Target, a LytR/AlgR family response regulator transcription factor from Aliarcobacter, or possibly one domain of it: MNLKKILQRISIYKEEKNISKKILGKVSDKIYLVETDEIFYIKADLDEIIIRTKDNFVYAKKKIGDIEEILKDKNFFRVHRSYIVNVDKIKSIKSIEQSKLEIFFNGIDEFIVSSKDGAKDFREYLDKKSI

Starting design, a 94-residue minibinder: SREELLRRILEKAEEGIRIAEEILEKVEDPDLRAEFRGLLSFLKGMRNQLRRNAGRDPNDPENPPLDLESMRKAADIVFRRALRMVEAYKRRQQ

Here is the predicted structure of the unmutated complex.
């Protein structure tokens, strides 16, 4: 069985198990199935995404909009045209100039900067979840 | 060697931090500033992670080595995006 057939079978399995919420990606030469609770944030660049886990970056040839759809039933939120954050991993949020947000996570050192529009939408989302 | 590669990536991350800090001192456009704040945060996070890994026993099964090529690729992607933002800003100024 060649690698192309194996990858094709994995892709078919992933589509049939959409409710499992696993994302197929790569770390160097390794192929990973990433659990959604391992994800801190997702960053897009052109036709590729970077999935941030605690210790690694995992890559996939997918558009961020497709990932947003896969994650729609999970506590993820698109805060920038190029960033989706895992709300369950957020440690704190800081307002900065132009009403943008710096979003900090438990377990990694970097923060994500929202867009202005993304920040507005995220504030509304958080207000609805309040209480 | 792996230790030499880690040191080189760490040195490049520290250089990128200095450059991003210099740009942030000079750039006034809020969108560019936001991009470079994000870049700076990413590079500092990578630097901290590399520093923590550099002093650890590579044979410790509870502290496996970082995938350095993955980290270098992530840095390249983030920096390339920041450069595209600068270029787009320059075109809008014309």
């Amino acid at each position: 069985m060649n690698l192309k057939k194996i990858l094709q079978r994995i892709s078919i399995y992933k589509e049939e198990k959409n409710i499992s919420k696993k994302i197929l990606g790569k770390v160097s030469d390794k192929i990973y199935l990433v659990e959604t609770d391992e994800i801190f944030y997702i960053k897009a660049d052109l036709d590729e995404i970077i999935i941030r886990t605690k210790d690694n970056f995992v890559y996939a040839k997918k558009k961020i909009g497709d990932i947003e759809e896969i994650l729609k039933d999970k506590n993820f939120f698109r805060v920038h045209r190029s960033y989706i954050v895992n709300v369950d991993k957020i440690k704190s949020i800081k307002s900065i100039e132009q009403s943008k947000l710096e979003i900090f996570f438990n377990g990694i050192d970097e923060f994500i900067v929202s867009s202005k529009d993304g920040a507005k939408d995220f504030r509304e989302y958080l207000d609805k979840k309040s209480i | 060697s792996r230790e030499e590669l880690l040191r080189r990536i760490l040195e490049k991350a520290e250089e990128g931090i200095r450059i991003a800090e210099e740009i942030l001192e000079k750039v006034e456009d809020p969108d560019l500033r936001a991009e470079f704040r994000g870049l700076l945060s990413f590079l500092k996070g990578m630097r901290n992670q590399l520093r923590r890994n550099a002093g650890r026993d590579p044979n410790d099964p509870e502290n496996p080595p970082l995938d350095l090529e993955s980290m270098r690729k992530a840095a390249d992607i983030v920096f390339r995006r920041a450069l595209r933002m600068v270029e787009a800003y320059k075109r809008r100024q014309q």

The site consists largely of target strands and their connecting loops. The binder's helix 2 runs past the target's Phe57, Asp109 and Phe111, while helix 3 lies against Asp45, Ile50, Phe57 and Tyr59. All structures and binding effects described here are computed, and none is measured. Every swap is made in the binder and judged against the baseline, the best design so far.

## Variant 1: Arg81 to Lys

Arg81, on helix 3, sits near a like charge, the target's Lys43. Swapping it for Lys makes essentially no predicted difference, and the baseline stands. Lys is also positive and remains near Lys43, so any repulsion presumably persists.

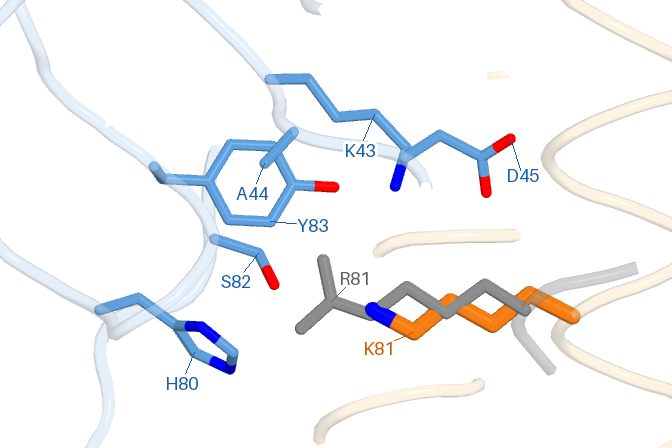
Arg81 to Lys near the target's Lys43 and Asp45, with the old side chain gray, the new one orange and target residues blue. Here and below, any dashes link polar atoms that lie close in one sampled model; some don't hold up in repeat predictions, and the text doesn't count them.

## Variant 2: Ser70 to Glu

Ser70, on helix 3, hydrogen-bonds with the target's Phe57 backbone and, through its own backbone, with Tyr59. The Glu variant matches the baseline in silico and is not kept. Glu gives up these bonds and rests against the target's Val27, while binder Lys73 loses its salt bridge to Glu48. New packing may offset the lost polar contacts.

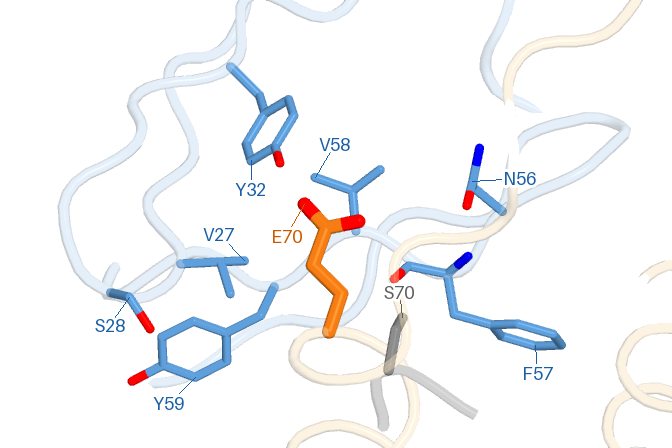
Ser70 to Glu, with the target's Val27, Phe57 and Tyr59.

## Variant 3: Gly45 to Arg

Gly45, on helix 2, only grazes the target's Asp109 and Glu110. The predicted effect of Arg is strongly negative, and no reliable bound arrangement emerges. Although the charges look complementary, there is probably no room for a long side chain where the helix passes this loop.

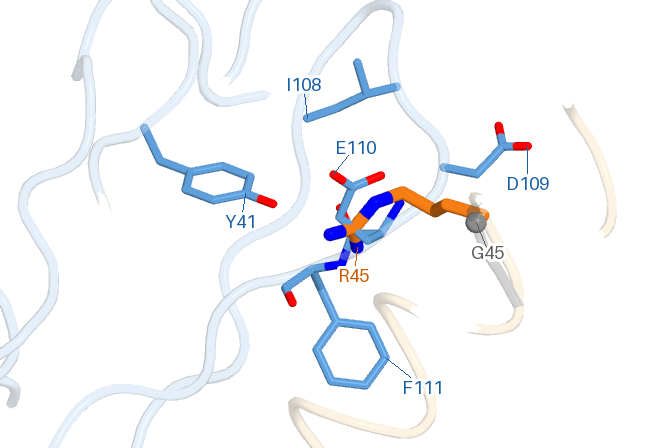
Gly45 to Arg, overlaid on the earlier design's pose beside the target's Asp109 and Glu110.

## Variant 4: Gly38 to His

Gly38, also on helix 2, lies just within reach of the target's Val113. The His variant underperforms in silico. Its ring contacts the target's Ile112 and Tyr83 and hydrogen-bonds to the latter, so added contacts do not explain the result. The bulk may keep the helix from settling closely.

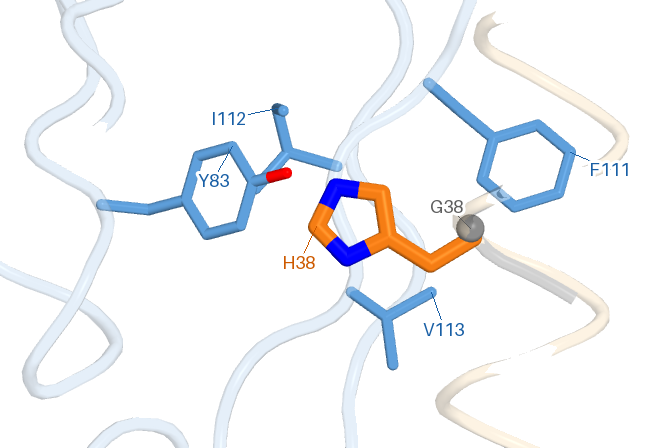
Gly38 to His, with the target's Tyr83, Ile112 and Val113.

## Variant 5: Ser41 to Tyr

Ser41, on helix 2, rests on the target's Phe111 and hydrogen-bonds to its backbone. Tyr here is predicted to weaken binding. It still touches Phe111 but loses the hydrogen bond, likely because its hydroxyl sits too far from the helix.

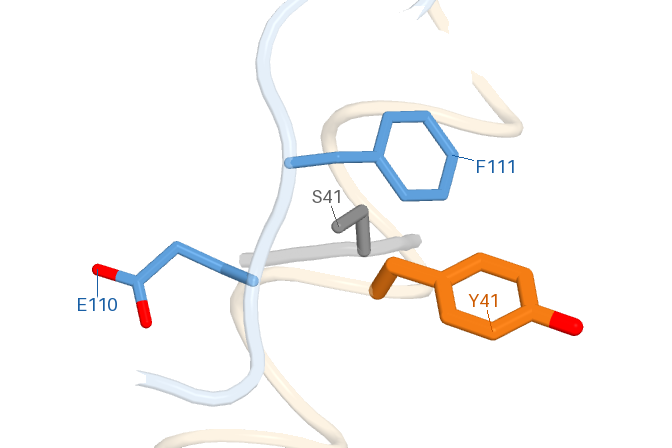
Ser41 to Tyr, beside the target's Glu110 and Phe111.

## Variant 6: Ile77 to Tyr

Ile77, on helix 3, nestles against the target's Asp45, Ile50 and Tyr59. With Tyr, the predicted effect is negative. The ring reaches the target's Lys43 and hydrogen-bonds to the Ala44 backbone, but leaves Tyr59. Binder Ser70 also loses its bonds to Phe57 and Tyr59, suggesting that the larger residue shifts the helix.

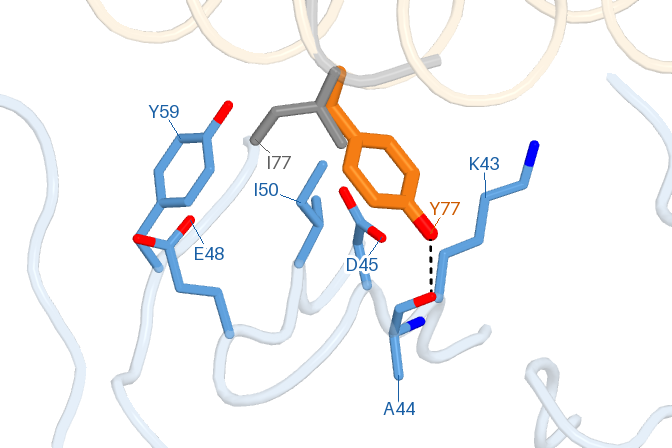
Ile77 to Tyr, among the target's Lys43, Ala44, Asp45, Ile50 and Tyr59.

## Variant 7: Arg80 to His

Arg80, on helix 3, has no lasting contact with the target. His leaves predicted binding about the same, so Arg stays. The new residue makes no stable contact either, consistent with a peripheral position in this design.

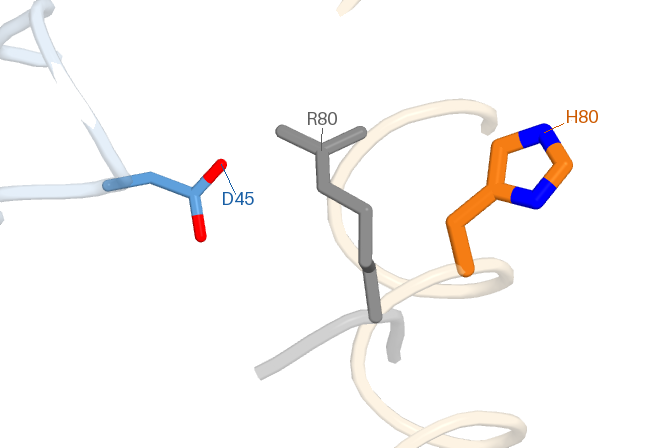
Arg80 to His, with the target's Asp45.

## Variant 8: Leu40 to Ala

Leu40, on helix 2, does not consistently touch the target. The Ala variant outperforms the baseline in silico and replaces it. Ala also stays clear of the target, so contacts cannot account for the gain. The smaller, helix-favoring residue may alter how the binder's own helices pack.

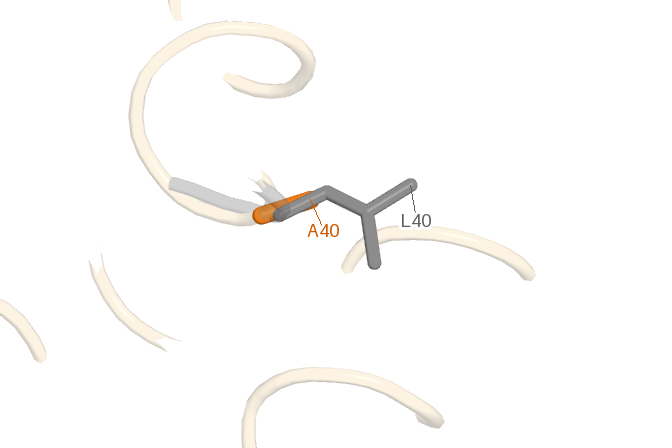
Leu40 to Ala, with no target residue near enough to be drawn.

## Variant 9: Ser70 to Met

In the Ala40 baseline, Ser70 still hydrogen-bonds with the target's Phe57 and Tyr59. Met is predicted to strengthen binding, and the swap is carried forward with Ala40. It trades those bonds for packing across the target's Gly25, Lys26, Val27, Tyr32, Val58 and Tyr59. A flexible, nonpolar chain seems to fill this largely hydrophobic patch better than short Ser or charged Glu.

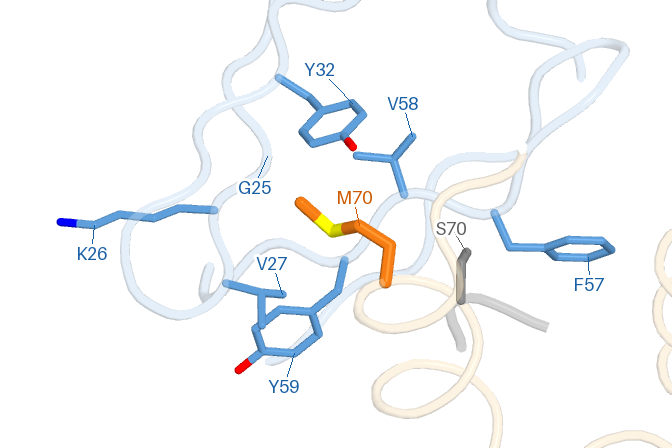
Ser70 to Met, among the target's Gly25, Lys26, Val27, Tyr32, Val58 and Tyr59.

## Variant 10: Ser41 to Tyr

This swap now enters the baseline carrying Ala40 and Met70, where Ser41 retains its bond to the target's Phe111 backbone. The variant underperforms badly in silico. Tyr lies against the target's Glu110 and Phe111 without that bond, and binder Arg33 and Ala34 lose contact with Glu97 and Lys100, respectively. The ring may push helix 2 out of place.

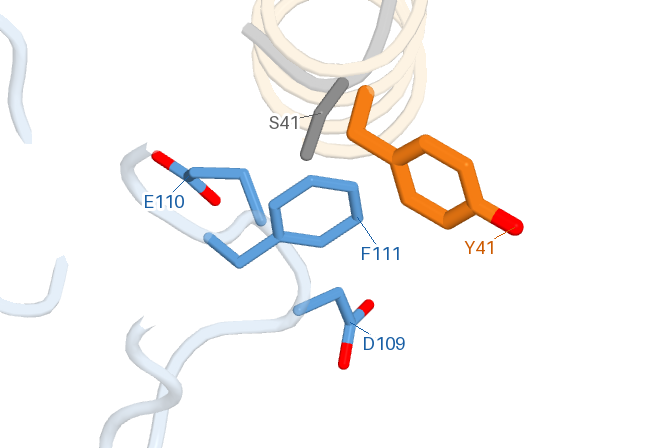
Ser41 to Tyr, with the target's Asp109, Glu110 and Phe111.

## Variant 11: Ser41 to Thr

Thr adds just a methyl group to Ser41, whose hydroxyl bonds to the target's Phe111 backbone. The predicted effect is negative. Thr keeps the bond and also touches the target's Glu110, but binder Pro30 and Arg33 part from Glu97. The hydroxyl alone is apparently not enough, and even a small branch may crowd the loop.

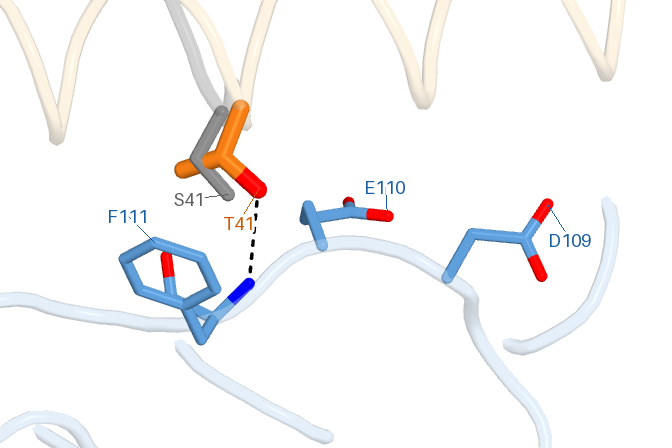
Ser41 to Thr, next to the target's Asp109, Glu110 and Phe111.

## Variant 12: Ser41 to Ala

Ala removes the hydroxyl through which Ser41 engages the target's Phe111. Predicted binding weakens. Ala still rests on Phe111, but its side chain cannot hydrogen-bond. Together, the Tyr, Thr and Ala results suggest that this position needs both small size and a hydroxyl.

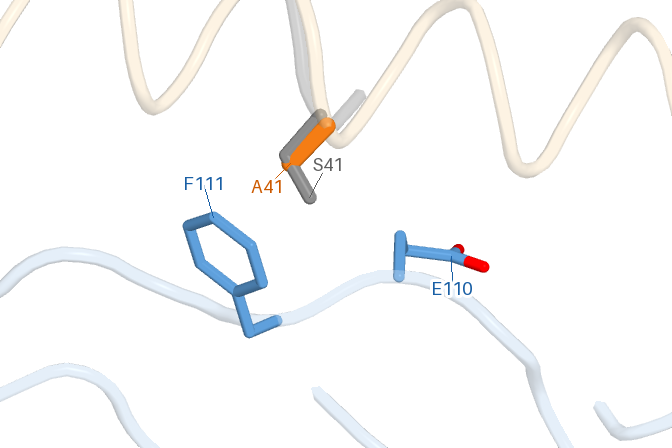
Ser41 to Ala, alongside the target's Glu110 and Phe111.

## Variant 13: Met70 to Glu

Met70 spans the target patch around Val27, Tyr32, Val58 and Tyr59. Replaced by Glu, it gives a variant that underperforms in silico. Glu hydrogen-bonds to the Tyr59 backbone, but its packing shrinks to Val58. This fits the earlier tie between Glu and Ser: broad nonpolar coverage probably matters more here than a hydrogen bond.

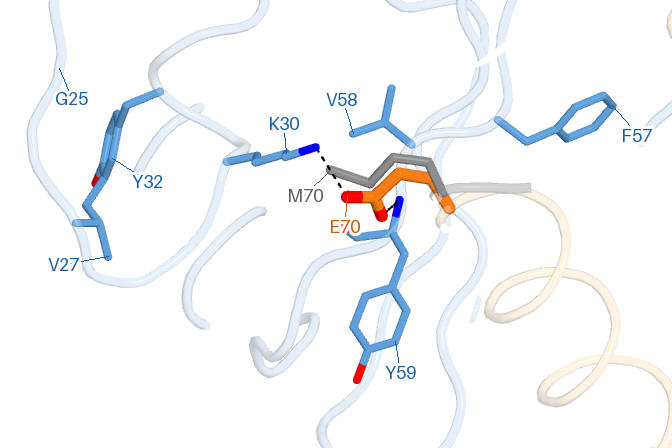
Met70 to Glu, with the target's Val27, Tyr32, Val58 and Tyr59.

## Variant 14: Gln49 to Arg

Gln49, on helix 2, hydrogen-bonds to the target's Arg52 and Asp55 backbone and lies against Asp55 and Phe57. The predicted effect of Arg is neutral, and Gln remains. Arg preserves these contacts except the bond to target Arg52. Meanwhile, the binder's own Arg52 switches its salt bridge from Asp109 to Asp55, so gains and losses may cancel.

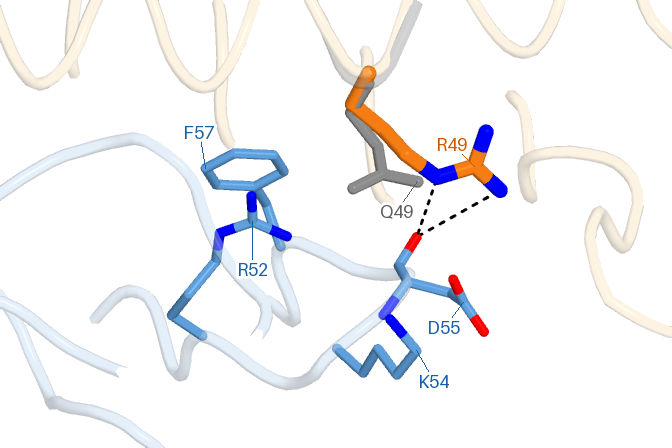
Gln49 to Arg, near the target's Arg52, Asp55 and Phe57.

## Variant 15: Met46 to Ala

Met46, on helix 2, leans on the target's Phe57. Shortening it to Ala is predicted to weaken binding. Ala still touches the ring, but binder Met71 loses Phe57 and binder Phe42 loses Ile50. New salt bridges elsewhere do not compensate, suggesting that Met46 supports a hydrophobic cluster shared by both helices.

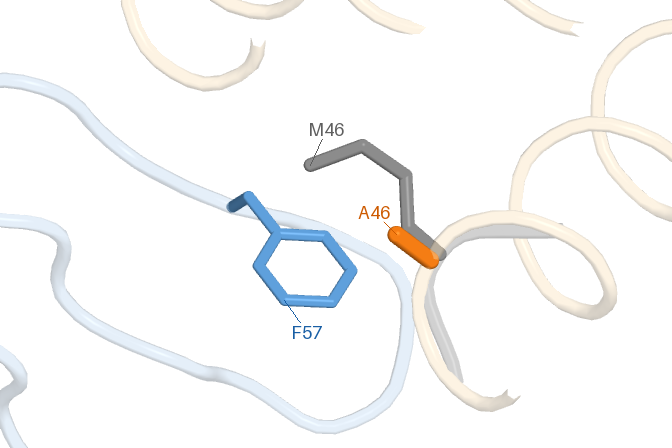
Met46 to Ala, facing the target's Phe57.

## Variant 16: Phe42 to Lys

Phe42, on helix 2, sits among the target's Tyr41, Lys43, Ile50 and Phe57. The Lys variant underperforms severely in silico, and its placement on the target becomes uncertain. The likely cause is the loss of an aromatic anchor, with a positive charge put into nonpolar surroundings close to Lys43.

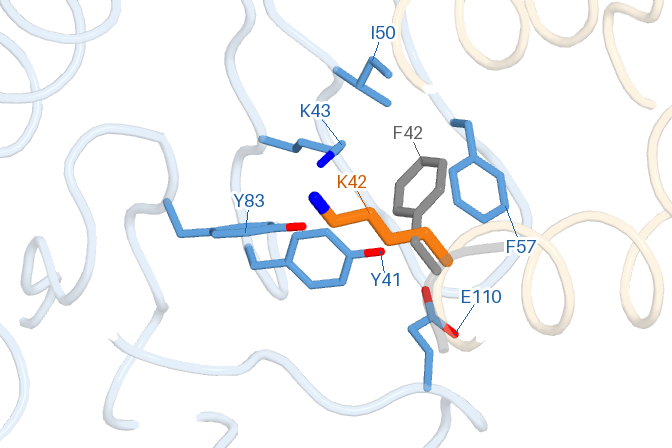
Phe42 to Lys, overlaid on the earlier design's pose among the target's Tyr41, Lys43, Ile50 and Phe57.

## The final design

The best design is variant 9, which combines Leu40 to Ala with Ser70 to Met. It far outperforms the starting design in silico, and its interface is predicted with confidence.

Final sequence: SREELLRRILEKAEEGIRIAEEILEKVEDPDLRAEFRGLASFLKGMRNQLRRNAGRDPNDPENPPLDLEMMRKAADIVFRRALRMVEAYKRRQQ

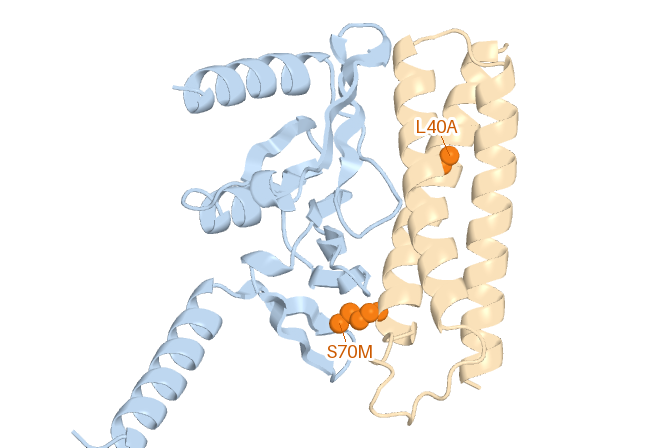
The final complex, with the target pale blue, the binder pale orange and the side chains that differ from the start as orange spheres.

The predictions favor a hydrophobic center on the target's Ile50, Phe57 and Tyr59, covered by binder Phe42, Met46 and Ile77. Position 70 does best with Met, extending that surface toward the target's Val27 and Tyr32. Along helix 2, they favor Gly at 38 and 45, and Ser at 41 to reach the target's Phe111 backbone. Ala is preferred over Leu at 40, for reasons the contacts leave open.

Salt bridges border this center, including binder Arg37 with target Glu102 and binder Arg84 with target Asp45, though neither is probed directly. Binder positions 49, 80 and 81 tolerate the polar swaps tried without predicted gain. The changes to avoid, on these predictions, are added bulk at 38, 41, 45 or 77, loss of the hydroxyl at 41, a shortened side chain at 46, and charge in place of nonpolar packing at 42 or 70.